# Fitting a minibinder to archaeal VapC

Let's begin with a tyrosine. It stands on a helix of our target, the archaeal tRNA(fMet)-specific endonuclease VapC, offering both an aromatic ring to lean against and a hydroxyl for hydrogen bonding.

Here is the target: MILDTTFLIDLMKDDPTAVKRLKEMEKDKIRQNIASPTLYELYVGIMLSSKPEKEKRKVLDTLASMNILGLSAKSAAKAGEVQGKLIREGKMIDPEDAMIAGIALHNKEIVLTKNVEHFSRIRALITETYKKKQE

And here is our 63-residue starting binder: LDMEKILKKMLDINAANYLHEKLIYEEFGKDDPVIEKKLKEAKESYEEWKKAFEEFLEEKRKQ

Backbone model:
């Protein structure tokens, strides 16, 4: 399971639905992974926060048991294939979402996100949400 | 595409990963071979991207 920025933010805020999903993953022995682009976003957010040392502590405590999946040559090529195809269709997505998708497809992982619609244009990608659909 | 901007982005992503694993090592990692291995790998990756970026800048300067 790859945990995206939206899940990690909700988890750090003690969102009950995010906390429940994490406990289920631990019980079922589902490996918790973070893509390196997501890690970069979190550290940028720390430096932009009003309390960087507090936010850094929160990130470290939350991520201590999680695995980092790097952007390799193969996962980067997959990300480029995904984004290039979408651009040709006039459906370009956020570059960081394309990188996450490339890492997920290369590693055969499911993406856990609040916003499944961000990834819905990527047919080969399996996404899961921890939030009930409000609509 | 601007190759300098792309290489800088890759370097920054790897720098964040190296920083993270270093902080995990300092907090939790004394005598933990799994954390030590992750830190070593993150450092090597960062150094490879840094070298690639510096070589790109040097070649660009010669033009």

Every structure and every change in binding we discuss is computed, with nothing measured at the bench.

That tyrosine is the target's Tyr43, and the binder's first helix meets it with Leu19, His20 and Leu23. Earlier on this helix, Asp12, Ile13 and Ala16 gather around target Tyr40. Salt bridges flank this stretch, from binder Lys9 to target Glu96 and from binder Glu27 to target Arg57. We compare each variant with the baseline, the best design so far.

## 1. F28Y

F28Y leaves predicted affinity essentially unchanged. On the binder's first helix, Phe28 rests against target Ala64. Tyrosine keeps that contact and adds a hydrogen bond to target Asp61, which perhaps only repays the cost of displacing water. We keep phenylalanine.

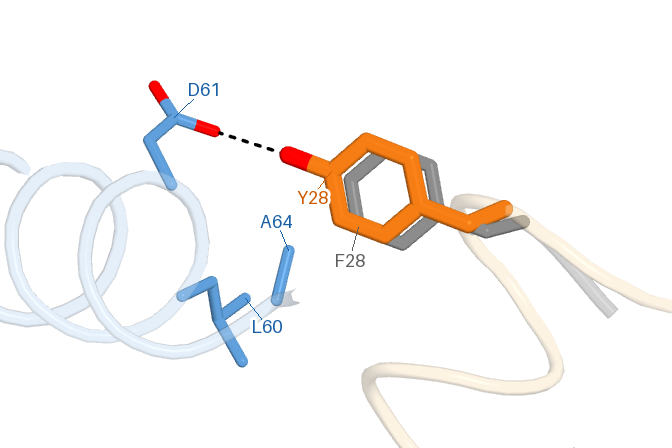
F28Y beside target Leu60, Asp61 and Ala64, with the old side chain gray, the new one orange and target residues blue. These views use one predicted model apiece and draw its polar contacts as dashes; the text goes by what most predictions agree on, which may be fewer bonds.

## 2. I24D

I24D is predicted to weaken binding. A turn back along the helix, binder Ile24 covers target Leu60 and Ala64. With aspartate, the binder cannot be placed reliably, plausibly because a charge suits this nonpolar patch poorly. Isoleucine stays.

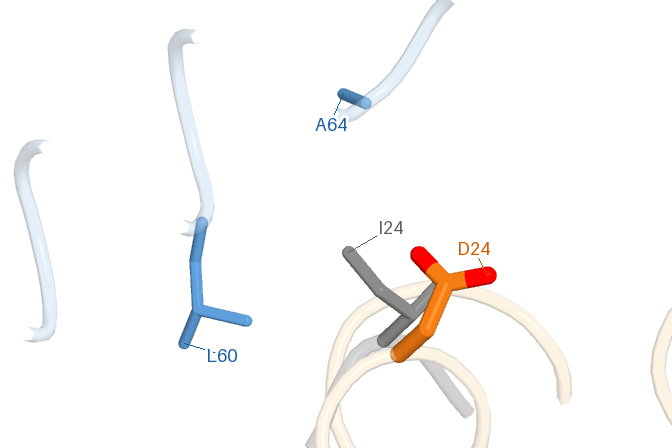
I24D with target Leu60 and Ala64.

## 3. L23P

With L23P, predicted affinity decreases. Binder Leu23 nestles among target Tyr43, Lys56 and Leu60, whereas the proline variant has no dependable docked arrangement. Proline lacks the backbone hydrogen a helix relies on, so it may disturb the helix as well as the packing. The baseline stands.

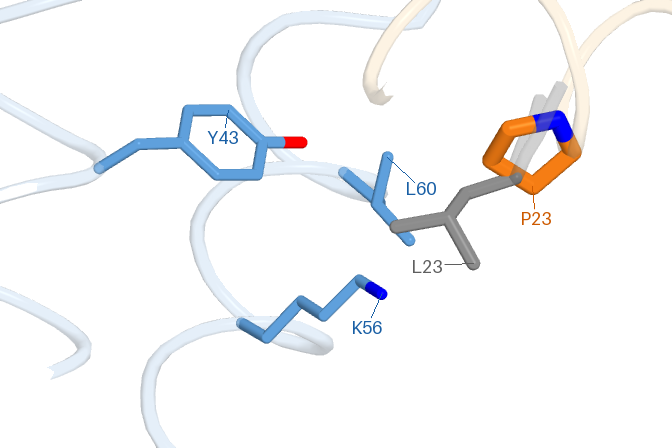
L23P with target Tyr43, Lys56 and Leu60.

## 4. K9M and I24V

Together, K9M and I24V make little difference to predicted binding. Methionine cannot form binder Lys9's salt bridge with target Glu96, and valine shortens the side chain facing target Leu60 and Ala64. The variant's placement is uncertain, so contacts cannot explain the tolerance. Neither substitution is kept.

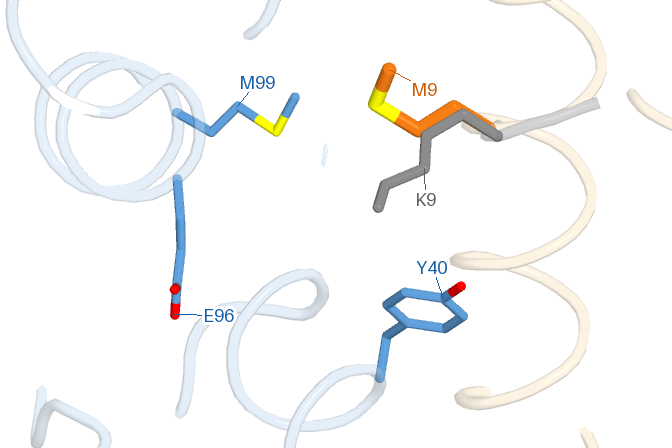
K9M with target Tyr40, Glu96 and Met99.

## 5. L23I and E27A

Pairing L23I with E27A is predicted to weaken binding. Isoleucine changes the branching beside target Tyr43, and alanine removes the charge that pairs with target Arg57. Either could be costly, but we have no trustworthy picture of this complex and cannot separate them. We drop both.

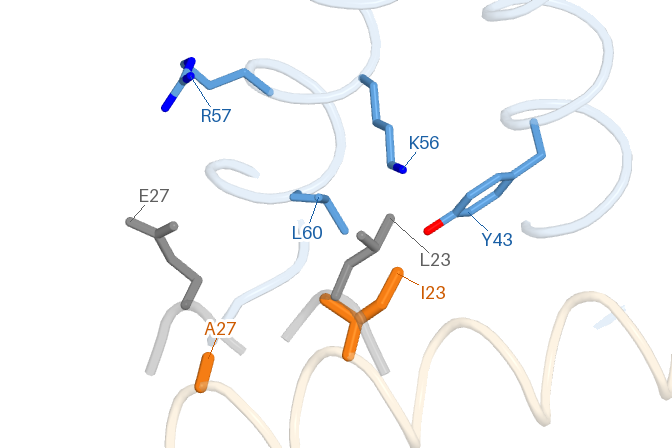
L23I and E27A with target Tyr43, Lys56, Arg57 and Leu60.

## 6. E41D

Predicted affinity holds steady with E41D. This position lies on the binder's second helix, where neither acid consistently reaches the target. Elsewhere, binder Lys9 loses its salt bridge to target Glu96, suggesting that this pairing is dispensable here. Glutamate remains.

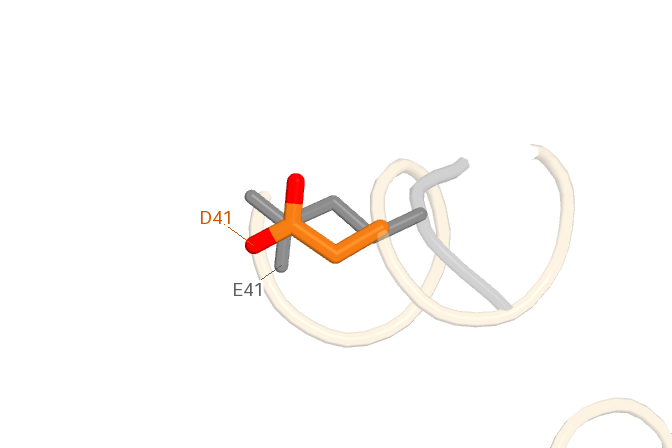
E41D, with no target residue near enough to draw.

## 7. W49F

W49F is predicted to strengthen binding greatly. Trp49, on the binder's second helix, has no lasting contact with the target, but phenylalanine settles against target Leu71 and Ser72.

Notice that the first helix responds too. Binder Met10 gains target Ala76 and Met99, and binder Ile13 reaches target Leu71, while binder Ile24 loosens from target Leu60 and Ala64. The smaller ring may let both helices seat more closely around target Leu71. This variant becomes our baseline.

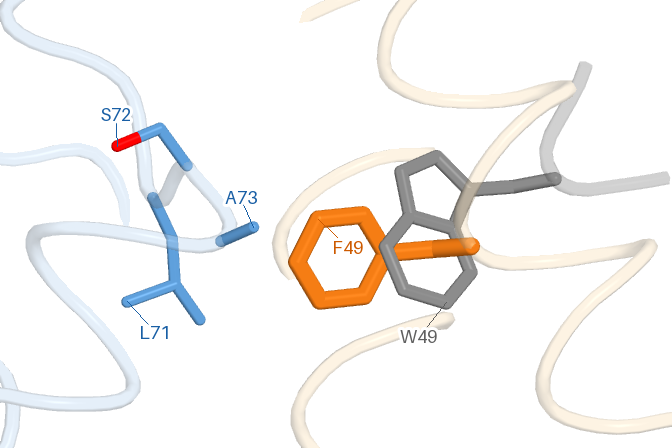
W49F with target Leu71, Ser72 and Ala73.

## 8. I24V

On its own, I24V has no appreciable effect on predicted affinity. Binder Ile24 now only grazes target Leu60 and Ala64, and valine just brushes Leu60, so there is apparently little packing to lose. We stay with the baseline.

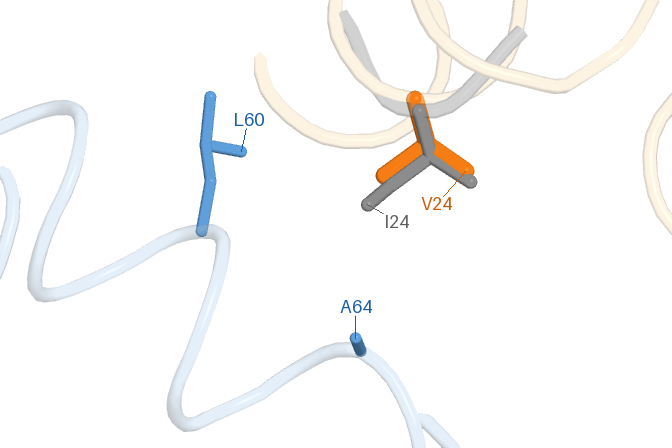
I24V with target Leu60 and Ala64.

## 9. A16P

With A16P, predicted affinity decreases sharply. Binder Ala16 sits mid-helix against target Tyr40, and proline adds target Leu39. Binder Ile13 and Asn14 also gain contacts, but binder Lys9 loses its salt bridge, and binder Met10 leaves target Ala76 and Met99. Proline probably distorts the helix at a cost the new contacts cannot repay. We retain alanine.

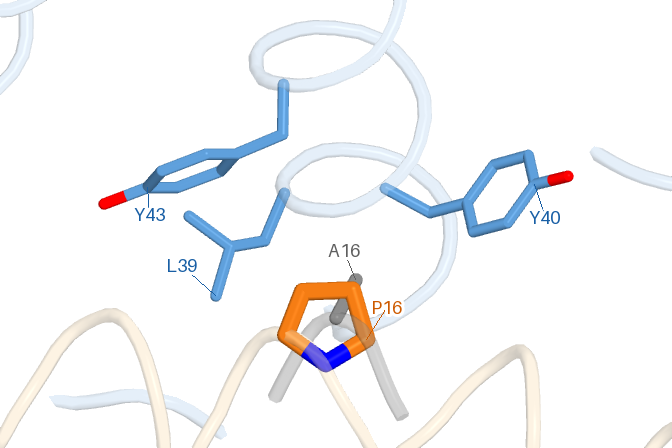
A16P with target Leu39, Tyr40 and Tyr43.

## 10. L1F and I13W

The combination of L1F and I13W is predicted to weaken binding substantially. At the binder's tip, either residue touches target Ile87. Tryptophan keeps binder Ile13's contacts with target Ser36, Pro37, Tyr40 and Leu71, and extends to Glu96 and Met99.

However, binder Met10 loses target Ala76, and binder Asn14 loses its hydrogen bond to the backbone of target Leu71. Binder Asn17 trades packing against target Ser36 for a hydrogen bond. The bulky ring may displace its neighbours, although neither substitution is tested alone. Both are discarded.

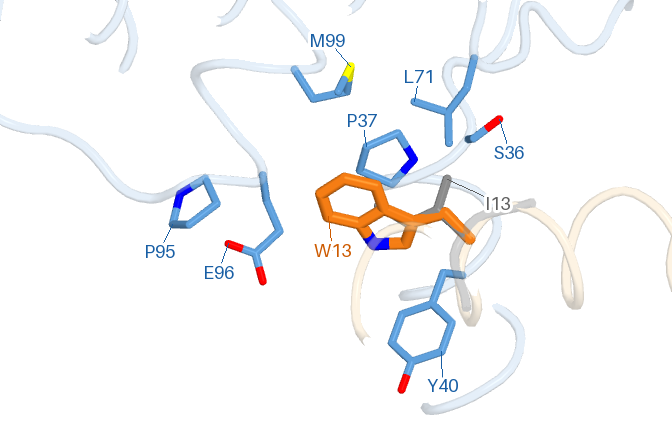
I13W with target Ser36, Pro37, Tyr40, Leu71, Glu96 and Met99.

## 11. N17H and I24M

With N17H and I24M, predicted affinity increases. Midway along the first helix, binder Asn17 leans on target Ser36, while histidine spans Ser36, Leu39 and Ile68. Methionine rests against target Ala64, which isoleucine only skims. Both seem to fill space through longer reach, though we cannot divide the credit. The pair joins Phe49 in the baseline.

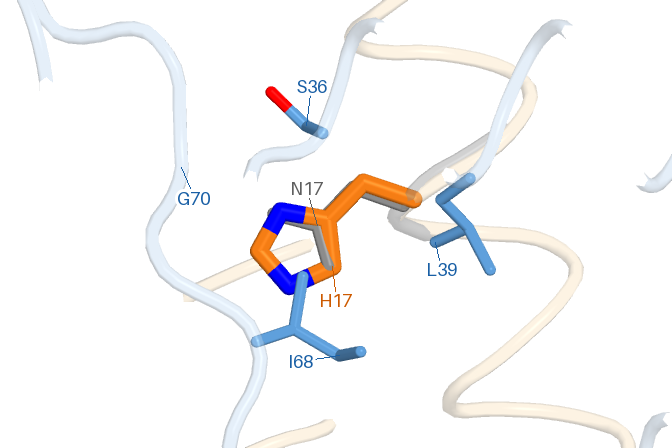
N17H with target Ser36, Leu39, Ile68 and Gly70.

## 12. H17E and F28Y

H17E with F28Y brings a large decrease in predicted affinity. Glutamate loses histidine's contact with target Ser36 and puts a charge against the target's nonpolar Leu39 and Ile68. Tyrosine again hydrogen-bonds to target Asp61. Since F28Y alone is neutral on an earlier baseline, glutamate is the likelier cause. We keep neither.

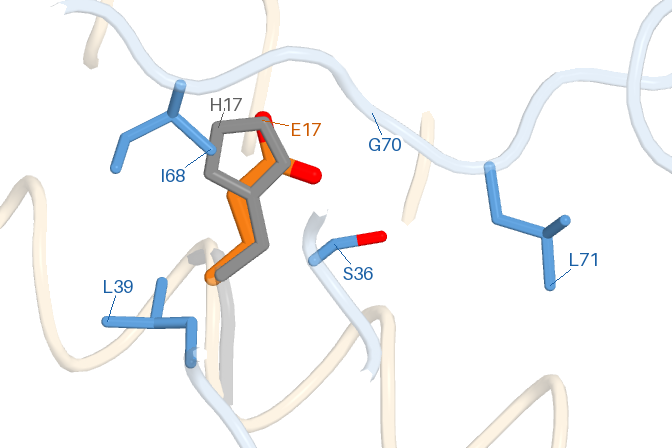
H17E with target Ser36, Leu39, Ile68, Gly70 and Leu71.

## 13. L19I

L19I leaves predicted binding about where it is. Binder Leu19 lies against target Tyr43, which isoleucine scarcely reaches, and binder His17 also slips off target Leu39. These contacts seem to tolerate some loosening. Leucine stays.

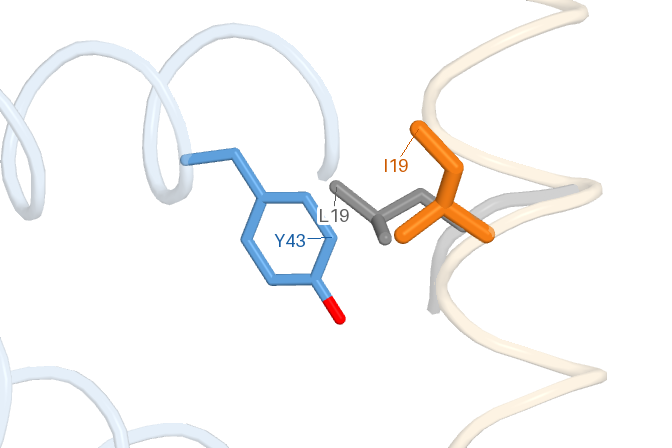
L19I with target Tyr43.

## 14. L23F and D32S

L23F and D32S together are predicted neither to strengthen nor to weaken binding. Phenylalanine preserves leucine's contacts with target Tyr43 and Leu60 and adds Lys56. Position 32, in a binder loop, makes no regular contact with the target in either form. The baseline is unchanged.

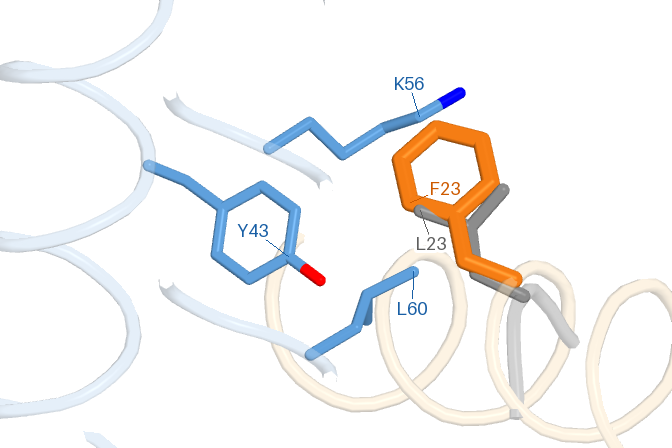
L23F with target Tyr43, Lys56 and Leu60.

## 15. M10K and L23Y

Combining M10K with L23Y is predicted to weaken binding severely. Binder Met10 lies among target Leu71, Ala76 and Met99. Lysine retains only Leu71, although binder Ile13 picks up target Met99. Tyrosine meets the same target residues as phenylalanine does at position 23. A charge in methionine's nonpolar niche is a plausible cause, but we cannot rule out tyrosine's hydroxyl. Neither goes forward.

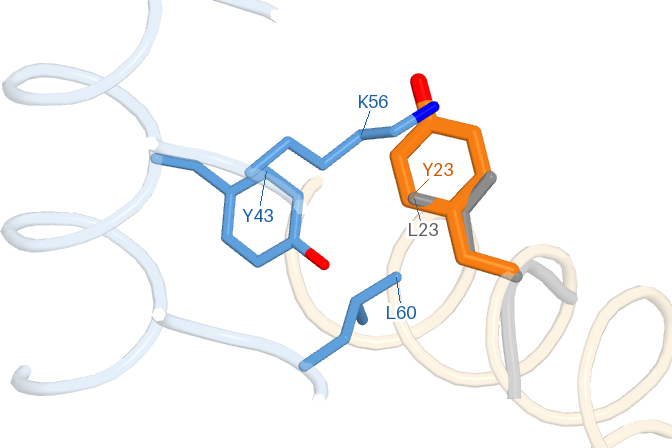
L23Y with target Tyr43, Lys56 and Leu60.

## 16. L7M

Predicted affinity is much the same with L7M. Although the position belongs to the binder's first helix, neither side chain engages the target consistently, which probably explains the indifference. We keep leucine.

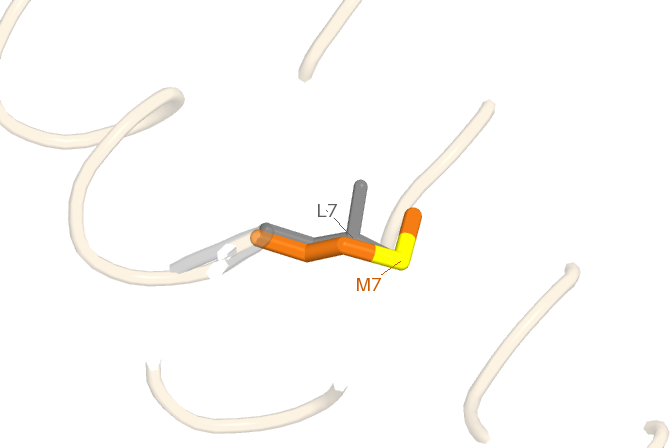
L7M, with no target residue close enough to show.

## 17. L23F

L23F alone produces no clear change in predicted binding. The ring again adds target Lys56 to leucine's contacts with target Tyr43 and Leu60. There appears to be room for it, but no reward for the extra surface, so leucine remains.

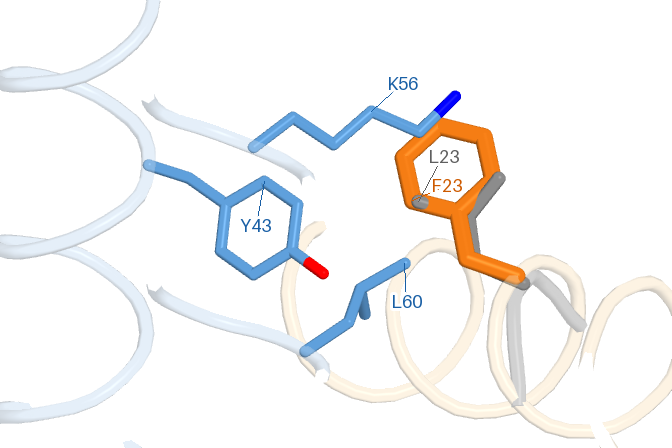
L23F beside target Tyr43, Lys56 and Leu60.

## What this target asks of a binder

Our best design carries N17H, I24M and W49F, and its predicted affinity is far above that of the start, with a confidently modelled interface.

Here is its sequence: LDMEKILKKMLDINAAHYLHEKLMYEEFGKDDPVIEKKLKEAKESYEEFKKAFEEFLEEKRKQ

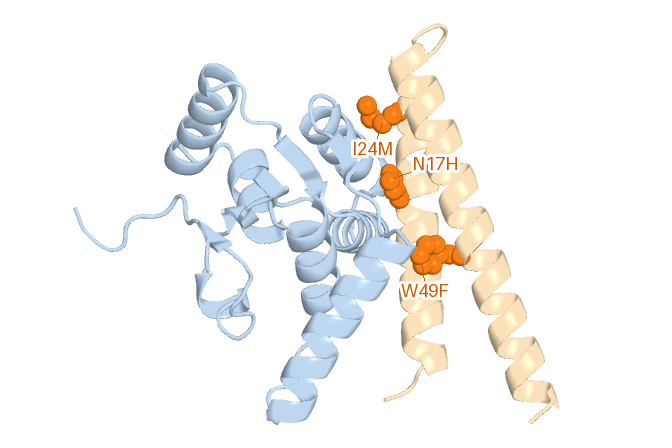
The whole final complex, with the target pale blue, the binder pale orange and the side chains changed from the start as orange spheres.

So what do the predictions favor? They favor an unbroken first helix with a largely nonpolar face. Binder Met10 fits among target Leu71, Ala76 and Met99, binder Ile13 and Ala16 meet target Tyr40, and binder Asn14 hydrogen-bonds to the backbone of target Leu71. Binder Leu19, His20 and Leu23 surround target Tyr43, with the histidine, never varied here, supplying a hydrogen bond. Binder Lys9 and Glu27 provide flanking salt bridges, though neither is shown to be essential.

The clearest predicted gain comes from phenylalanine in place of tryptophan at binder position 49, against target Leu71 and Ser72. Histidine at 17 and methionine at 24 are favored as a pair.

The predictions argue against proline in the binding helix and aspartate at binder position 24. Less certainly, because those substitutions come in pairs, they discourage charge at 10 or 17, tryptophan at 13, and combining L23I with E27A. Above all, they favor side chains that fit the target's nonpolar patches, since extra contacts alone do not ensure higher predicted affinity.